Designing a nanobody against a bacterial corrinoid adenosyltransferase

The target was a bacterial corrinoid adenosyltransferase: MSIYTRGGDRGRTRLVGGVRDKDDIRIEAYGTLDEANAFVGDAISRLDPIRDRDLAAHLLEIQQELFDCGADLAALPGKRPYKVHAEMTDRLEPLIDSYLAEALPVQRFIIPGGHPAAAALHVCRVLVRRAERRVVTLSHREEINPEVLRYLNRLSDFFFAAARAINARTGTGDIEYVRSPIVFRNSGGHNPSNPKLNPPDDPGGNA

The starting nanobody, numbered sequentially along its chain, was: QVQLVESGGGLVQPGRSLRLSCAASGYIVSIGVEAWYRQAPGKQRELVASIIVGDRAGYADSVKGRFTISRDNGKNTVYLQMNSLKPEDTAVYYCNVPHERYWGQGTQVTVSS

This is the structural model for those sequences.
């Protein structure tokens, strides 16, 4: 069988429970997850097999879980049991804490970048945040698995923490945004340089 | 349940080679990450070799250039080819999957004249 089909050539695609236009907001949401997942693969390709083997294992599992998220978003409501459950999010929380602890505290927002793997993880972070926004929009119109939203929200924190850890492990370090107000959060709180829906340069950018 | 079984150890003379195998069963252990560790008597377990996605491998400095980690996904098996063995390579060798924190029972390698 060829790796291509022609079923999508006219701007339509197949979902569990039916066919929808490719610009459908449900399809946009899971398409953004597909993009994020491809970049998780890119981030893995930049890891060191000794230094980063723990993160490589976690990122591969996350790629499986992103497929589960996509499957739950692509399924029309009521067609099958959801795949994404609370424990998938709960497991990320201690990992986030551990990875953030590898990096020195910062007082300001950081500029995404550094080592190539860290830069790739920051791309994953912003793509998953975009996917989350698409899922929020969908949730206003259709029933969705709310654990997908919770997972995507926490996953962005995981990518942030992992990027911080890579920059620490490599000695690259993080570059602070020099015009940021001074903010400080310790490992038990939300890191100020991963803002949730707030602009980085003025009030409200901290959690 | 992940199970890891190492084999291929033995007694060899310095300068010779051995190939260790780690057969995995149960939950899939390698969607891209496996490692070999070793533990000499009275010492802490140390990482020897790691392999990740794309068969990208890394090695401890003490074995770099002499040891090669590889895998055969069709056989669900990880290998450690150990060339130019030295007495300081004497240890129990373990394979490991970090996500599940599973360890095999180990296989003894003794390098002695």

All structures and binding changes described here were predicted by a computational model, not observed in experiments.

The first variant, G32N+I52V+G58R, scored far below the starting sequence. In the original binder, Ile52 in CDR2 lay against target Pro49 and Ala56, Gly32 in CDR1 grazed target Leu60, and Gly58 in CDR2 grazed target Pro49 and Ile50. The variant could not be placed reliably on the target. Replacing glycines adds bulk and restricts the backbone, but no single change could be blamed.

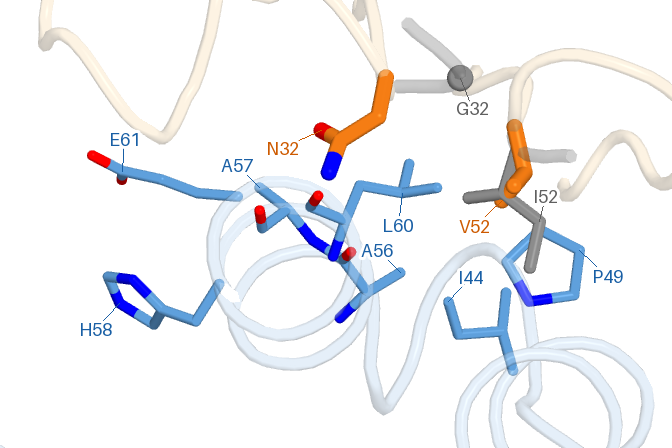
I52V and G32N on the parent's pose near target Pro49, Ala56 and Leu60, with old side chains gray, new ones orange and target residues blue. Here and below, any dashes link polar atoms that lie close in one sampled model; the text counts only contacts that most of the models share.

With S50I+R56D+Y59F, all in CDR2, computed binding went down sharply. Binder Ser50 had hydrogen-bonded to the target backbone at Pro49, and Arg56 to the backbone at Ser45 and Leu47, while Tyr59 only brushed target Ile50. No dependable binding mode remained, perhaps because neither the isoleucine nor the aspartate side chain can donate a hydrogen bond.

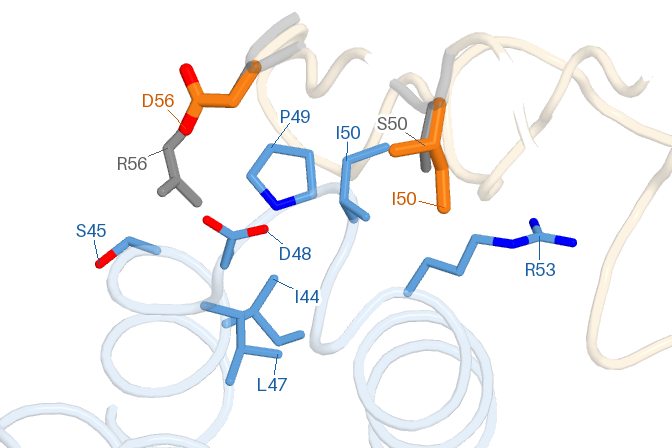
R56D and S50I on the parent's pose, beside target Ser45, Leu47 and Pro49.

Predicted binding was also greatly reduced by E34D+S50A+I52K, which left the binder's position uncertain. Its CDR1 residue Glu34 had hardly touched target Arg53. Alanine removed the Ser50 hydroxyl and lysine brought a charge to a nonpolar contact, either of which might have been costly.

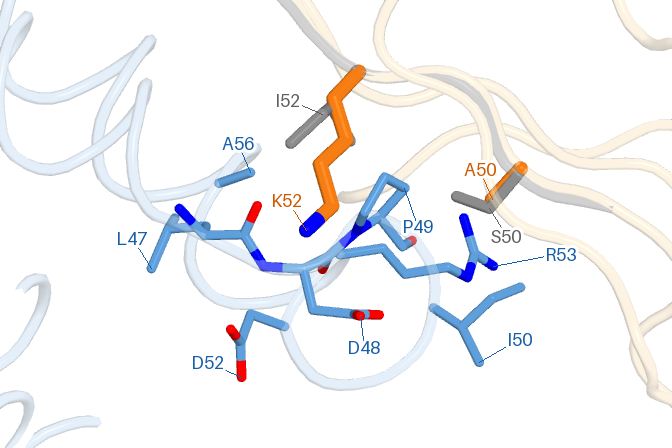
I52K and S50A on the parent's pose, near target Pro49, Arg53 and Ala56.

I52V alone scored below the parent sequence, still the starting design. Valine, one carbon shorter, kept the contact with target Pro49 but no longer reached Ala56. Binder Ser50 gained packing against Pro49, while Val33 and Val53 lost target Ala57 and Ile44, respectively. Position 52 seemed to need enough length to span Pro49 and Ala56.

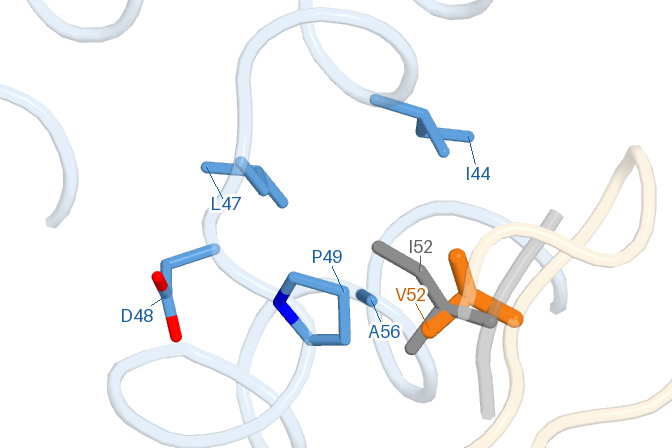
I52V with target Pro49 and Ala56.

S50M sent computed binding far down. The serine's hydrogen bond to the target's Pro49 backbone gave way to a complex with no well-defined arrangement. This single change suggested that a long, nonpolar side chain fitted poorly where the small hydroxyl had been.

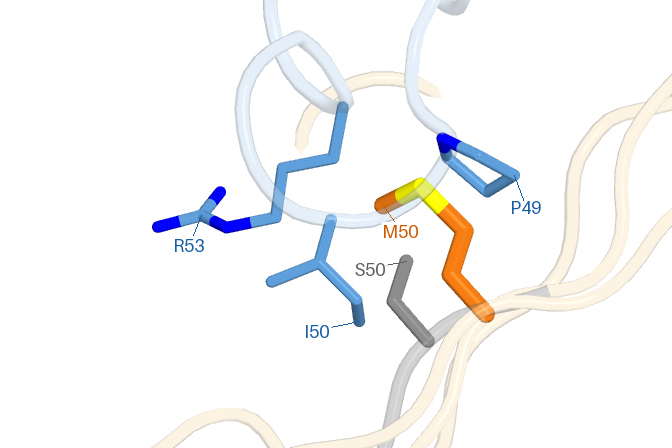
S50M with target Pro49, Ile50 and Arg53.

S30R+I52L+H99D improved predicted binding and became the parent sequence. Binder Leu52 touched target Pro49 and Ala56, as isoleucine had, and position 30 in CDR1 made no lasting contact before or after. In CDR3, Asp99 gave up the histidine's hydrogen bond and packing with target Glu61. The surrounding contacts shifted just as they had with I52V. These contacts did not explain the gain, and the credit could not be divided among the changes.

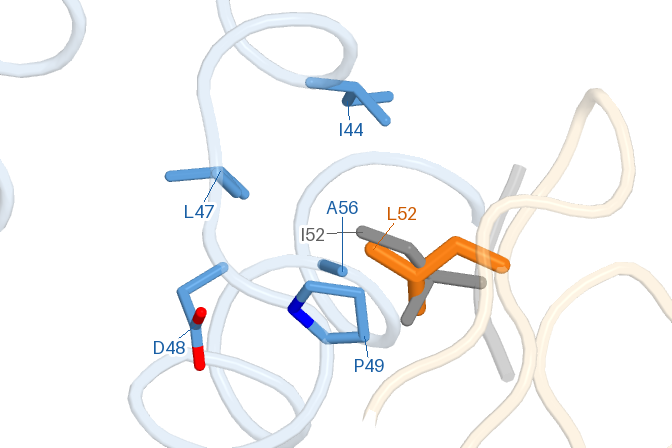
I52L with target Leu47, Pro49 and Ala56.

Against this new parent sequence, S50Q scored far lower. Binder Ser50 had both packed against and hydrogen-bonded to target Pro49, and with glutamine the model found no convincing complex. Since glutamine can also donate hydrogen bonds, its size was the likelier problem.

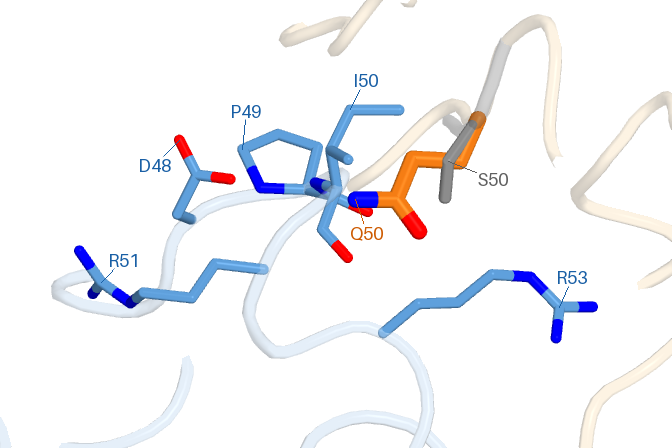
S50Q on the parent's pose, near target Pro49, Ile50 and Arg53.

Computed binding went down with G58R+P98F. Binder Arg58 formed a salt bridge with target Asp48 and lay against Pro49 and Ile50, while Phe98 in CDR3 kept the proline's contact with target Ala57 and added Glu61. However, target Arg53 lost its hydrogen bond to binder Tyr37 and its packing with binder Leu47, both framework residues. The larger side chains may have made their contacts at the expense of the fit around Arg53.

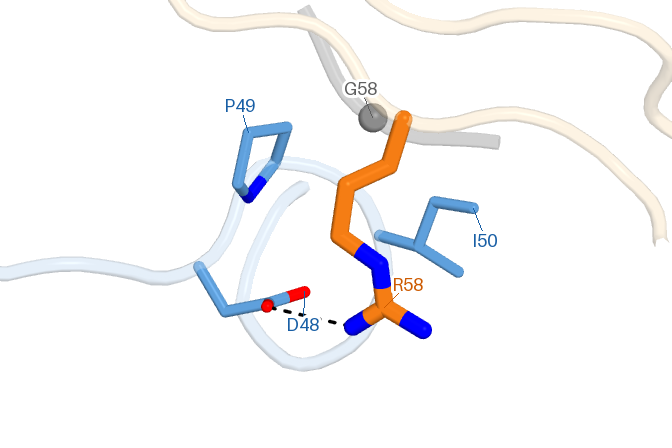
G58R with target Asp48, Pro49 and Ile50.

G58T greatly reduced predicted binding. Glycine had sat just within reach of target Pro49 and Ile50, and with threonine the binder had no trustworthy placement. Even a modest side chain may have crowded this target loop or altered the shape of CDR2.

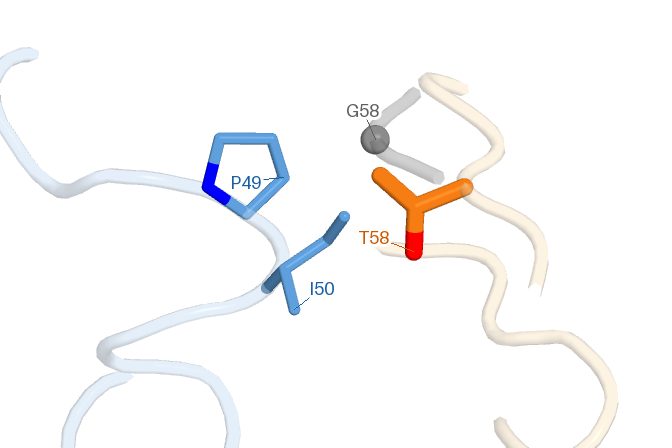
G58T with target Pro49 and Ile50.

V53P+P98G scored above the parent sequence, and both changes were carried forward. In CDR2, Val53 had touched only target Leu60, whereas Pro53 reached Ile44 as well. Gly98 merely skimmed target Arg53 and Ala57, but binder Val33 regained its contact with Ala57. The proline ring plausibly suited the hydrophobic patch, and glycine may have let CDR3 relax, although neither change was tested alone.

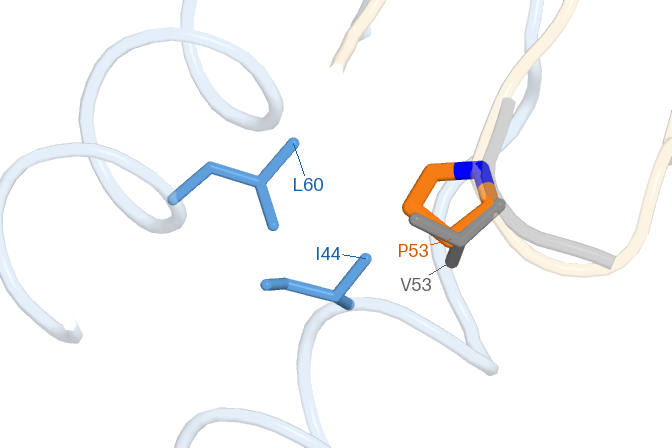
V53P beside target Ile44 and Leu60, with the old binder laid onto the new pose.

With E100K, computed binding went up, giving the next parent sequence. Glu100 in CDR3 had formed a salt bridge with target Arg53, whereas lysine had no stable partner on the target. Arg53 instead gained a backbone hydrogen bond with binder Glu34, a hydrogen bond with Ser50 and packing with Asp99. Removing the salt bridge apparently let the arginine settle into a better set of interactions.

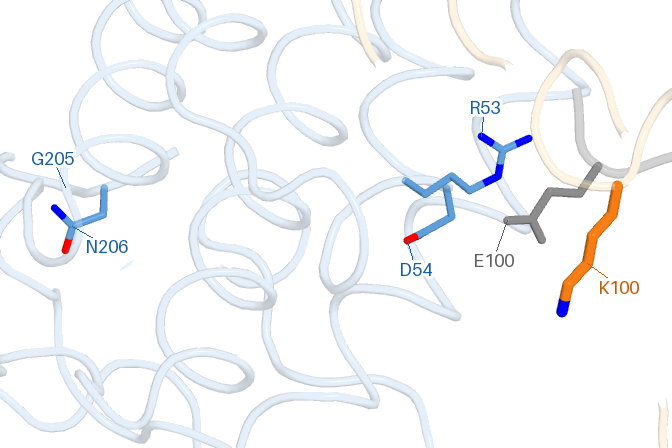
E100K with target Arg53 and Asp54.

E34D+S50M+G58M scored far below that parent sequence. Binder Glu34 and Ser50 had both been holding target Arg53, and the variant had no reliable binding mode. S50M had been very damaging alone and might have sufficed here, so little could be learned about the other two changes.

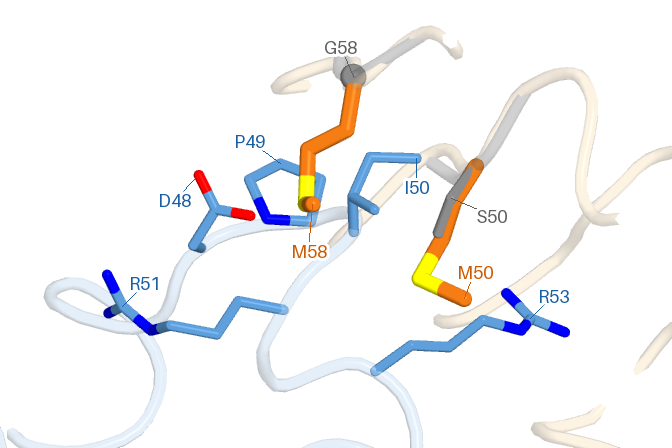
S50M and G58M on the parent's pose, near target Pro49, Ile50 and Arg53.

Predicted binding was reduced by E34I. The backbone hydrogen bond with target Arg53 dwindled to a glancing contact, and binder Leu52 and Pro53 lost their respective contacts with target Leu47 and Ile44. The branched isoleucine may have shifted the local backbone, which would explain how a side-chain change broke a main-chain bond.

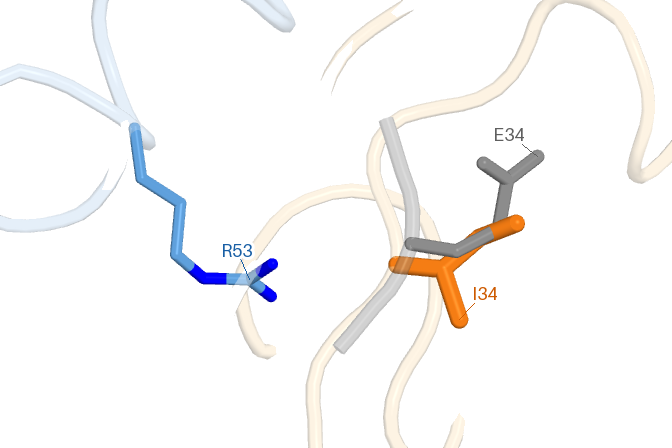
E34I with target Arg53.

R56K left predicted binding essentially unchanged and was not kept. In this parent sequence, Arg56 hydrogen-bonded to the target backbone at Ile44 and Leu47 and rested against Ser45. Lysine bonded to the backbone at Ser45 and Leu47 and rested against Pro49. Either long, positive side chain seemed able to serve this stretch of carbonyl groups.

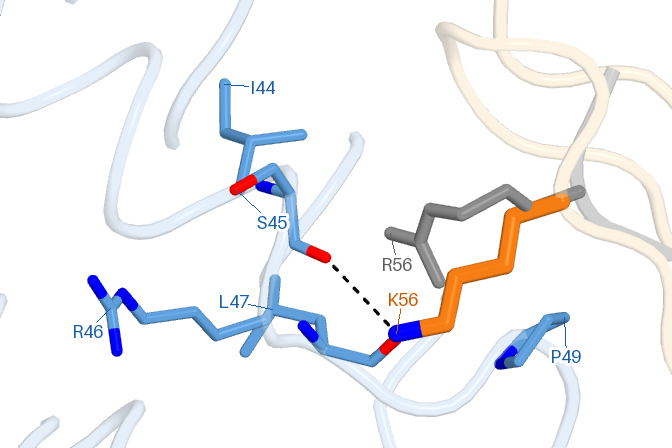
R56K with target Ile44, Ser45, Leu47 and Pro49.

For N96W, in CDR3, computed binding went down. Tryptophan packed against target Arg53 where asparagine had hydrogen-bonded to it. Binder Glu34 and Ser50 also lost their bonds to Arg53, and Ser50 its packing with target Pro49. New hydrogen bonds from binder Tyr37 to Arg53 and from binder Arg101 to target His58 apparently did not make up for disturbing this polar network.

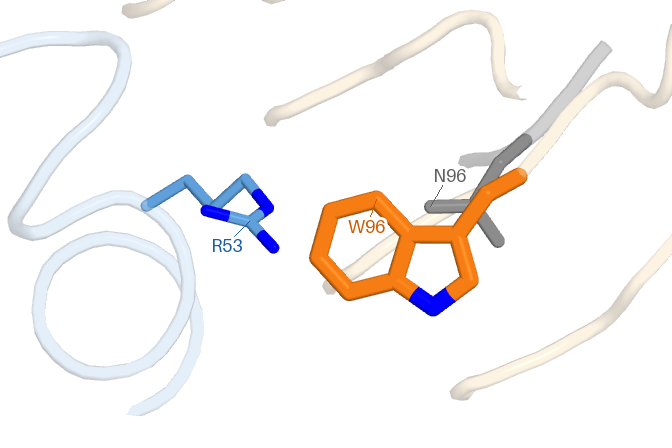
N96W with target Arg53.

G58R, this time alone, scored far below the parent sequence. The glycine's light contact with target Pro49 and Ile50 gave way to a complex that could not be modelled with confidence. The salt bridge that Arg58 had made in an earlier variant was thus a poor guide to its value, and the position again appeared to prefer having no side chain.

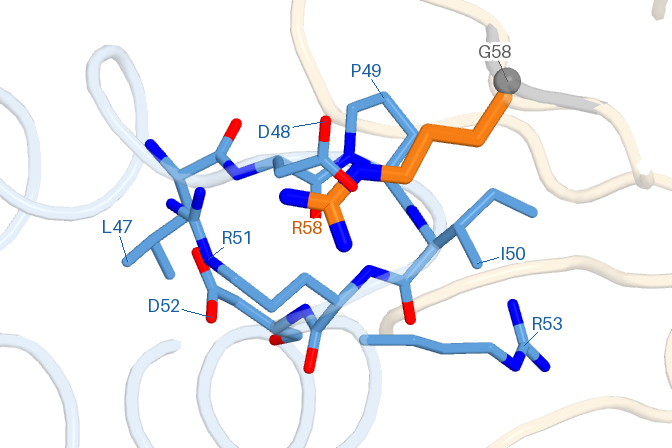
G58R on the parent's pose, near target Asp48, Pro49 and Ile50.

L52Y reduced predicted binding by a large margin. Leucine had lain against target Leu47, Pro49 and Ala56. Tyrosine kept the last two, reached Ile44 and hydrogen-bonded to the Asp48 backbone, while binder Ser50, Arg56 and Asn96 also gained contacts. Yet binder Glu34 lost its bond to target Arg53, Ser50 its packing with Pro49, and Pro53 its contact with Ile44. The ring may have displaced its neighbors, though the contacts did not account for so large a drop.

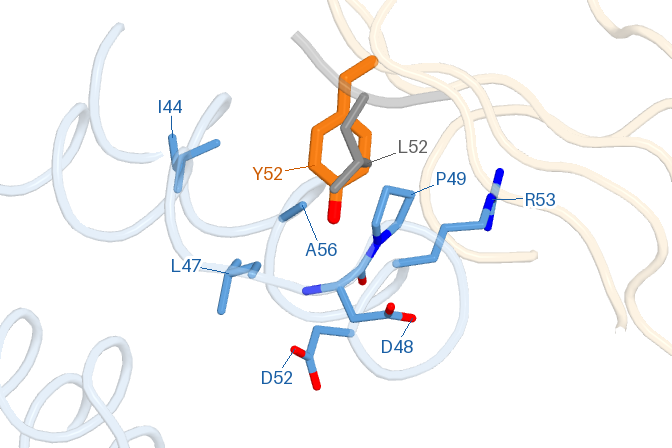
L52Y with target Ile44, Asp48, Pro49 and Ala56.

The best design overall carried S30R+I52L+V53P+P98G+H99D+E100K and scored far above the start, with a confidently predicted interface. Its sequence was: QVQLVESGGGLVQPGRSLRLSCAASGYIVRIGVEAWYRQAPGKQRELVASILPGDRAGYADSVKGRFTISRDNGKNTVYLQMNSLKPEDTAVYYCNVGDKRYWGQGTQVTVSS

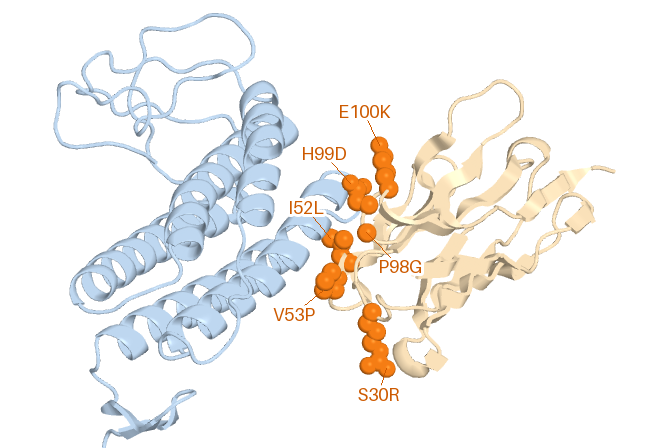
The whole final complex, with the target pale blue, the binder pale orange and the side chains that differ from the start as orange spheres.

The predictions favored a binder that surrounded target Arg53. In the final model, binder Ser50 and Asn96 hydrogen-bonded to it, Glu34 added a backbone hydrogen bond, Val33, Ala35 and framework Leu47 packed around it, and Asp99 supplied a salt bridge. Lysine was preferred at binder position 100 over a glutamate that seemed to compete for this arginine. Nearby, binder Arg101 paired with target Glu61, a contact never tested by a change.

In CDR2, the predictions favored a small serine at 50, a medium aliphatic side chain such as leucine at 52 to span target Pro49 and Ala56, arginine or lysine at 56 to bond to the target backbone, and glycine at 58. Proline at 53, against target Ile44 and Leu60, was favored together with glycine at 98 in CDR3. The predictions argued against larger residues at 50 and 58, valine or tyrosine at 52, isoleucine at 34 and tryptophan at 96. Bulky replacements that added contacts of their own while disturbing those around target Arg53 repeatedly lowered computed binding.